Designing a minibinder for a Paragonimus ubiquitin-like domain

A methionine projects from a loop at this binding site, beside a sheet surface of further hydrophobic side chains. The target is a ubiquitin-like domain-containing protein from Paragonimus, possibly just one domain of it, and the binder is an 87-residue helical protein. Every structure and outcome here is a computed prediction, with no binding measured.

Target sequence: MKLVIQSMKDGRKGTVDVPATANVLDVKKAIETMWNIPTDTQHLIVGGDIAIPNRDPISQYGLKEGSCLMLSH

Starting binder: SNMTKREKLLKRYEKIADELAEFVKNKRKQGTLDEDELRQMFKIMLGDKGEEKFKEFLKVLEKDGDDPKKVRDKLREIMRAHHAARQ

Predicted starting complex, target first:
Amino acid sequence: MKLVIQSMKDGRKGTVDVPATANVLDVKKAIETMWNIPTDTQHLIVGGDIAIPNRDPISQYGLKEGSCLMLSH
Amino acid sequence: SNMTKREKLLKRYEKIADELAEFVKNKRKQGTLDEDELRQMFKIMLGDKGEEKFKEFLKVLEKDGDDPKKVRDKLREIMRAHHAARQ
């Protein structure tokens, strides 16, 4: 599943590829690899939620191929 | 901790507002602020209320867009209201 990530800080966009069974931390790890941003400084925003627990499956947030998330870091 | 969970979450919403204000300021300065991109950002941040708040914010940009404090204050207002609505 490819997810589009947009940084709020500088507006850059990138794509990460995670399994459909991934949790939020797996997405943050992919972002860390892509942009060298430590996972514990990352805050992902989707669907009006900013307090997304790391252990939540991404399926809880209705994410699908090409879904866009925003990153505050 | 020295701060409550509510205070920490409110500060997170304020940080998001400040980051968006800086994004808008920089894009306006460069002449590259894309209205559709901004609308998408509001939808991601605010969900169902995103389109409504986006239109509200555009009015502030038309009137006071060159005043960074007014832009930041409006975005903080929007994010604080979103936080309050989710309590």
């Amino acid at each position: 599943m490819k997810l589009v990530i947009q940084s709020m800080k500088d507006g850059r966009k990138g794509t990460v590829d995670v399994p459909a069974t991934a949790n939020v931390l797996d997405v943050k790890k992919a972002i860390e690899t892509m942009w060298n941003i430590p996972t514990d400084t990352q805050h992902l925003i989707v669907g009006g939620d900013i307090a997304i627990p790391n252990r939540d499956p991404i399926s809880q947030y209705g994410l699908k191929e090409g879904s866009c998330l925003m990153l505050s870091h | 901790s020295n701060m409550t969970k509510r205070e920490k979450l409110l500060k997170r919403y304020e940080k998001i507002a400040d980051e968006l204000a800086e994004f808008v300021k920089n894009k306006r300065k460069q002449g590259t602020l894309d209205e559709d991109e901004l609308r998408q950002m509001f939808k991601i941040m605010l969900g169902d209320k995103g389109e409504e708040k986006f239109k509200e914010f555009l009015k502030v940009l038309e009137k006071d867009g060159d005043d960074p404090k007014k832009v930041r204050d409006k975005l903080r207002e929007i994010m604080r209201a979103h936080h309050a609505a989710r309590q």

Initially, the binder's first helix runs past target Ile50, Met8 and Gly11. Its second covers target Ile45, Cys68 and Met70, and its fourth reaches target Gly48 and Asp49. Each design swaps binder residues in the parent, the best design up to that point.

1. Is p.Glu19Gln favourable or unfavourable for binding? Neither; the prediction looks neutral. On the first helix, Glu19 touches target Met8 and Ser72 and hydrogen-bonds to the serine. Glutamine rests less against Ser72 but keeps that bond and the Met8 contact, so the negative charge seems dispensable. The parent stays.

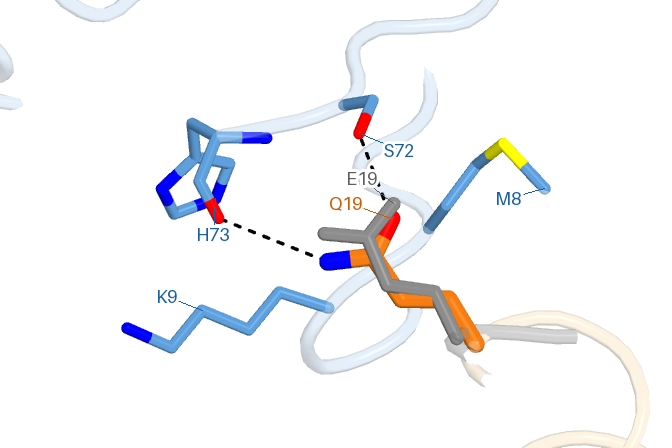
The p.Glu19Gln swap near target Met8, Lys9 and Ser72, with the old side chain gray, the new one orange and target residues blue. Dashes in these pictures mark polar contacts in a single prediction; some don't hold up in repeat predictions, and the text doesn't count them.

2. Is binding lost with p.Lys69Glu? No, it is predicted to be preserved. Neither residue at this fourth-helix position makes lasting contact with the target, which probably explains why reversing the charge matters so little. The swap is not kept.

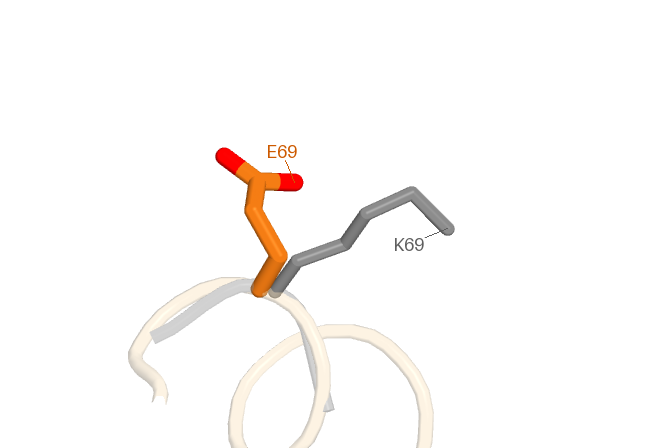
The p.Lys69Glu swap, with no target residue near enough to draw.

3. Does the p.Ile16Val variant bind more tightly than the parent? Yes, more tightly in the model. Ile16, on the first helix, meets target Met8, Ile45 and Ile50. Valine, one carbon smaller, keeps Met8 and Ile45, while both it and binder Leu9 leave Ile50. Lost contacts do not explain a gain, though a smaller hydrophobic group may let the helix settle more comfortably. This becomes the parent.

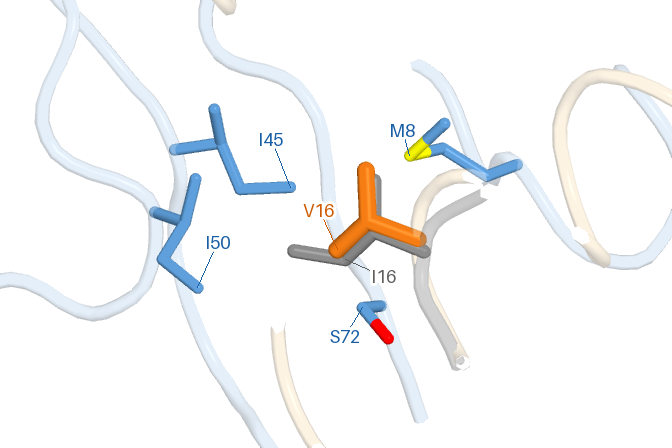
The p.Ile16Val swap beside target Met8, Ile45 and Ile50.

4. What is the binding outcome of p.Ile44Val? A predicted reduction. Ile44, on the second helix, nestles against target Ile45, Cys68 and Met70, and its backbone hydrogen-bonds to that of target Gly47 and Gly48. Valine keeps everything except Cys68, suggesting that isoleucine's extra carbon helps fill this hydrophobic patch. Ile44 stays.

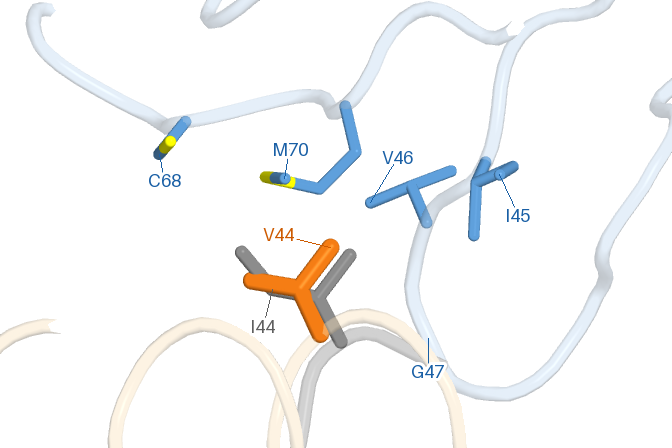
The p.Ile44Val swap among target Ile45, Gly47, Cys68 and Met70.

5. Imagine a binder differing from the parent only by p.Ile44Val and p.Lys69Glu. How would its affinity compare? The expected affinity is lower. Val44 again falls short of target Cys68, and Glu69 remains out of contact. Given each swap's result alone, valine is the likely cause. Neither is kept.

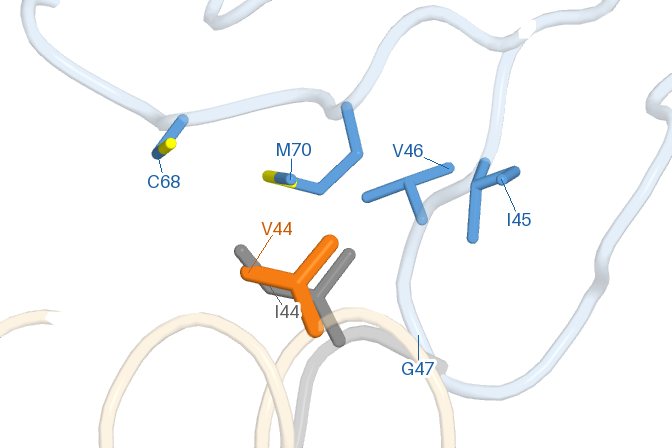
The p.Ile44Val swap of this pair, near target Ile45, Cys68 and Met70.

6. How does p.Met45Leu look for binding? Unremarkable, with predicted binding unchanged. On the second helix, Met45 leans on target Met70. Branched leucine meets target Met8 and Ile45 instead, while binder Val16 loses Ile45. The hydrophobic contacts appear to be traded about evenly, and Met45 stays.

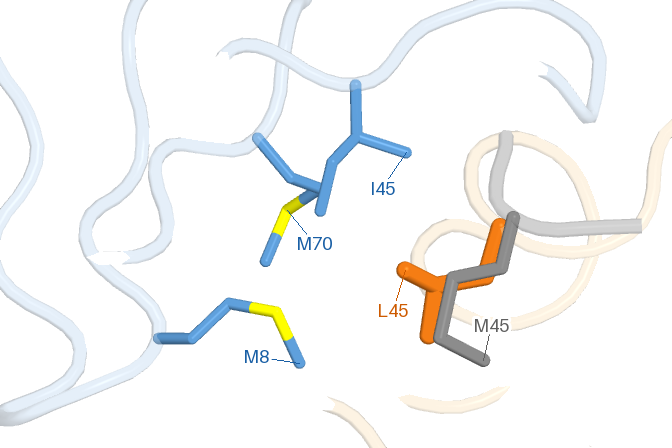
The p.Met45Leu swap near target Met8, Ile45 and Met70.

7. Does p.Glu19Leu favour or disfavour binding? Neither, according to the model. Leucine touches target Met8 and Ser72 as glutamate does, but cannot hydrogen-bond to the serine. That bond seems inessential, or else added hydrophobic contact compensates. The parent is unchanged.

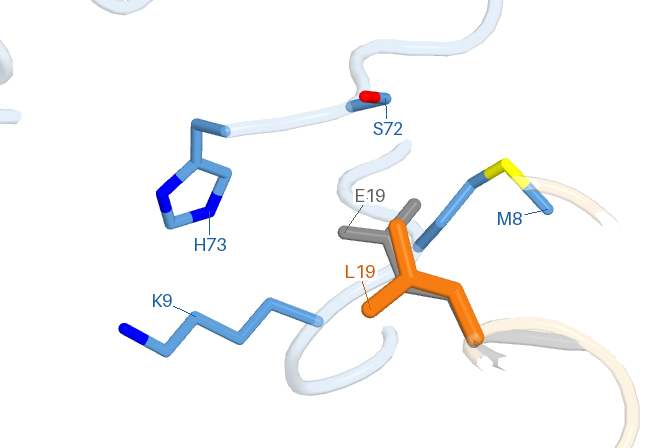
The p.Glu19Leu swap near target Met8 and Ser72.

8. Is binding lost with p.Glu14Ile and p.Met41Arg together? No, a gain is predicted. Position 14, on the first helix, has no lasting target contact either way. On the second helix, Arg41 keeps methionine's contact with target Met70 and adds hydrogen bonds to the backbone of target Ser7 and Met8. Arginine suits such a spot, with a greasy stem and a tip that donates to carbonyl oxygens.

Elsewhere, binder Lys15 bonds to the backbone of target His73 and Glu19 meets target Lys9, while Val16 leaves Met8 and Met45 leaves Met70. This design alone cannot divide the credit, and both swaps enter the parent.

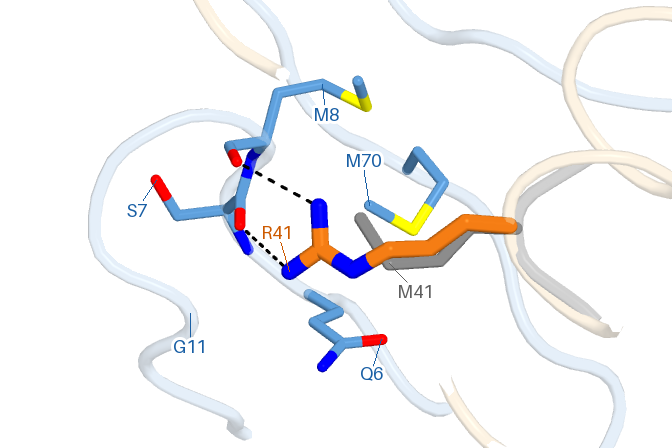
The p.Met41Arg swap beside target Ser7, Met8 and Met70.

9. Does a variant with p.Val16Asp and p.Glu19Arg bind more tightly than the parent? No, less tightly by prediction. Asp16 gives up valine's contact with target Ile45, touching Met8 and hydrogen-bonding to Ser72 instead. Arg19 keeps Met8 and Lys9 but loses Ser72, and brings positive charge close to the lysine. Binder Arg12 gains a bond to Ser72, but Lys15 and Arg41 lose theirs to the target backbone. Charge repulsion and an acid in hydrophobic surroundings could each hurt, and their effects cannot be separated here. Both swaps are dropped.

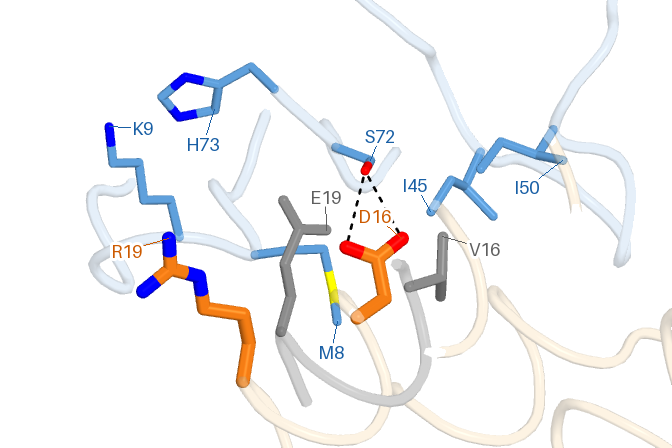
The p.Val16Asp and p.Glu19Arg swaps near target Met8, Lys9, Ile45 and Ser72.

10. What does p.Phe23Met do to binding? The model gives a reduction. Phe23, on the first helix, lies against target Gly11, whereas methionine only grazes Met8. Binder Met79 and His82 pick up target Ile50 as Arg12 lets it go. Glycine has no side chain, so a flat ring probably covers its exposed backbone better than a flexible chain can. Phe23 stays.

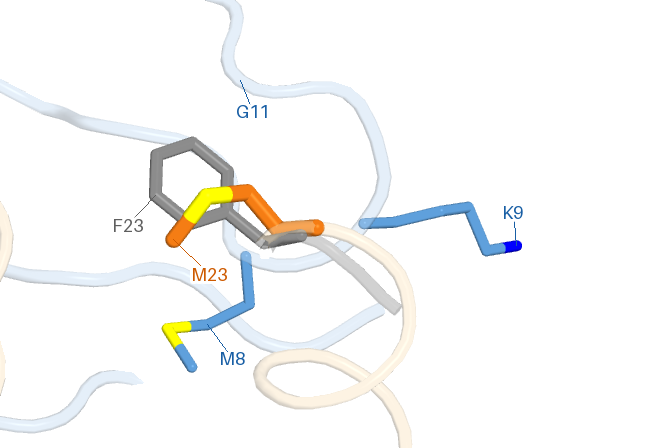
The p.Phe23Met swap near target Met8, Lys9 and Gly11.

11. Suppose the only change from the parent is p.Phe23Lys. How would affinity compare? It is predicted to be far lower. The complex cannot be modelled reliably, so lysine's contacts are unknown. Like methionine, it lacks the ring that covers target Gly11, and its charge may also sit badly near target Lys9. The swap is discarded.

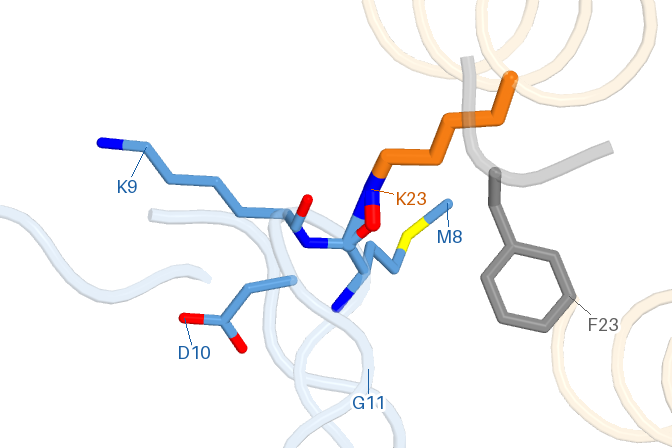
The p.Phe23Lys swap near target Lys9, Asp10 and Gly11, in an uncertain placement.

12. How does p.Leu20Phe look? Promising: modelled binding improves. Leu20, on the first helix, only brushes target Met8, while the larger phenylalanine rests against it. Binder Val16 and Arg41 also come against Met8, and Glu22 reaches target Lys9. Aromatic rings pair well with methionine's sulfur, and enclosing this side chain plausibly explains the gain. This is the new parent.

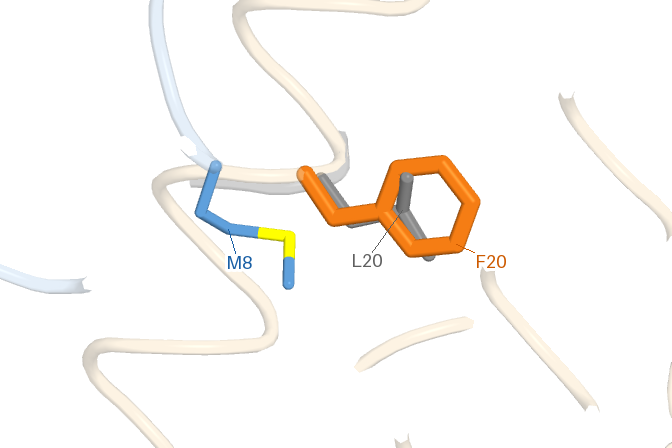
The p.Leu20Phe swap beside target Met8.

13. Is p.Arg86Lys favourable or unfavourable? Neither; computed binding is about the same. On the fourth helix, Arg86 forms a salt bridge with target Asp49 and hydrogen-bonds to the Gly48 backbone. Lysine keeps only the salt bridge, so the backbone bond seems to add little. Arg86 stays.

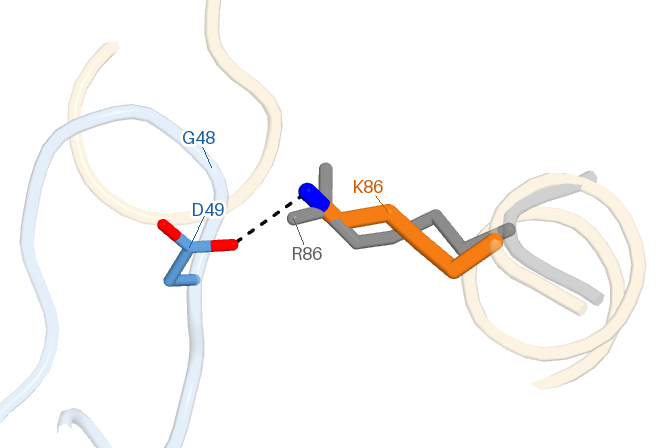
The p.Arg86Lys swap near target Gly48 and Asp49.

14. Is binding lost with p.Lys27Ala and p.Arg41Met? Yes, it is predicted to decline. Position 27, on the first helix, has no lasting target contact as either residue. Met41 keeps target Met70 but loses the Met8 contact and the backbone bonds to Ser7 and Met8. Binder Lys15 releases target His73, and Glu19 and Glu22 leave Lys9. Binder Glu37 gains a salt bridge to target Lys13 and Met45 regains Met70, apparently without making up the loss. Neither swap is kept.

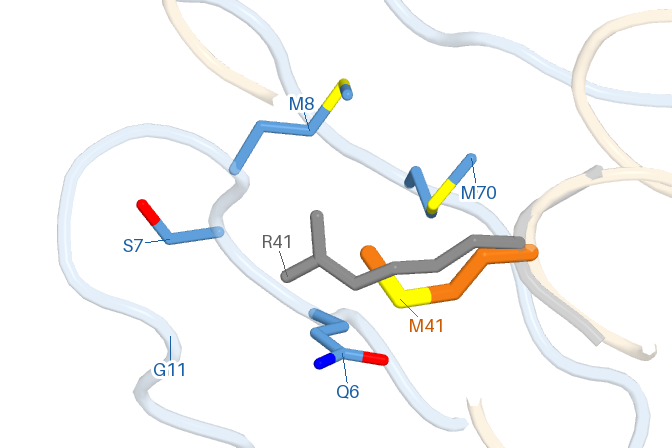
The p.Arg41Met swap of this pair, near target Ser7, Met8 and Met70.

15. Does the p.Arg86Asn variant bind more tightly than the parent? No, about as tightly in the prediction. Short, neutral asparagine loses both the Asp49 salt bridge and the Gly48 bond, and only skims that target glycine. Even the charge pair therefore seems optional, perhaps because water weakens it at the interface's edge. The parent stands.

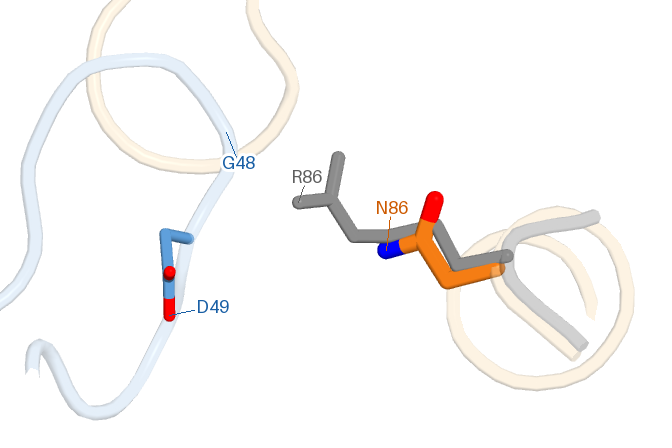
The p.Arg86Asn swap near target Gly48 and Asp49.

16. What is the binding outcome of p.Arg41Met alone? A computed reduction. The contacts shift as in design 14, including loss of the bonds to the target's Ser7 and Met8 backbone, so that decline does not require Ala27. This isolates arginine's benefit and suggests it contributed to design 8, leaving Ile14's role unknown. Arg41 stays.

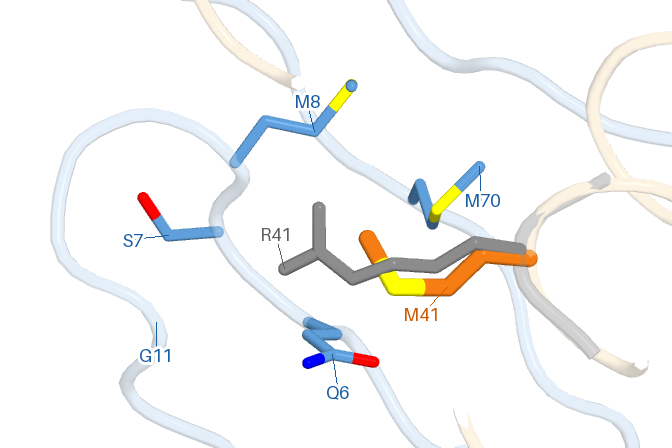
The p.Arg41Met swap near target Ser7, Met8 and Met70.

The best design overall is design 12, carrying p.Glu14Ile, p.Ile16Val, p.Leu20Phe and p.Met41Arg. It is predicted to bind far better than the starting binder, with a confidently modelled interface.

Final binder: SNMTKREKLLKRYIKVADEFAEFVKNKRKQGTLDEDELRQRFKIMLGDKGEEKFKEFLKVLEKDGDDPKKVRDKLREIMRAHHAARQ

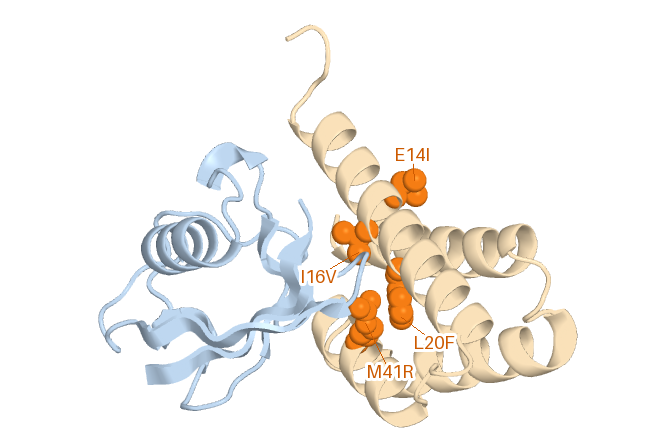
The final complex, with the target pale blue, the binder pale orange and side chains that differ from the start as orange spheres.

The predictions favour a binder that surrounds target Met8, with a compact valine at binder position 16 and an aromatic ring at 20. They favour arginine at 41 to bond with the backbone of target Ser7 and Met8, phenylalanine at 23 over target Gly11, and isoleucine at 44 to reach target Cys68 as well as Ile45 and Met70. There is latitude at binder positions 19 (glutamine or leucine), 45 (leucine), 69 (glutamate) and 86 (lysine or asparagine). The predictions argue against shortening Ile44, replacing Phe23 with a flexible chain, returning 41 to methionine, or combining aspartate at 16 with arginine at 19.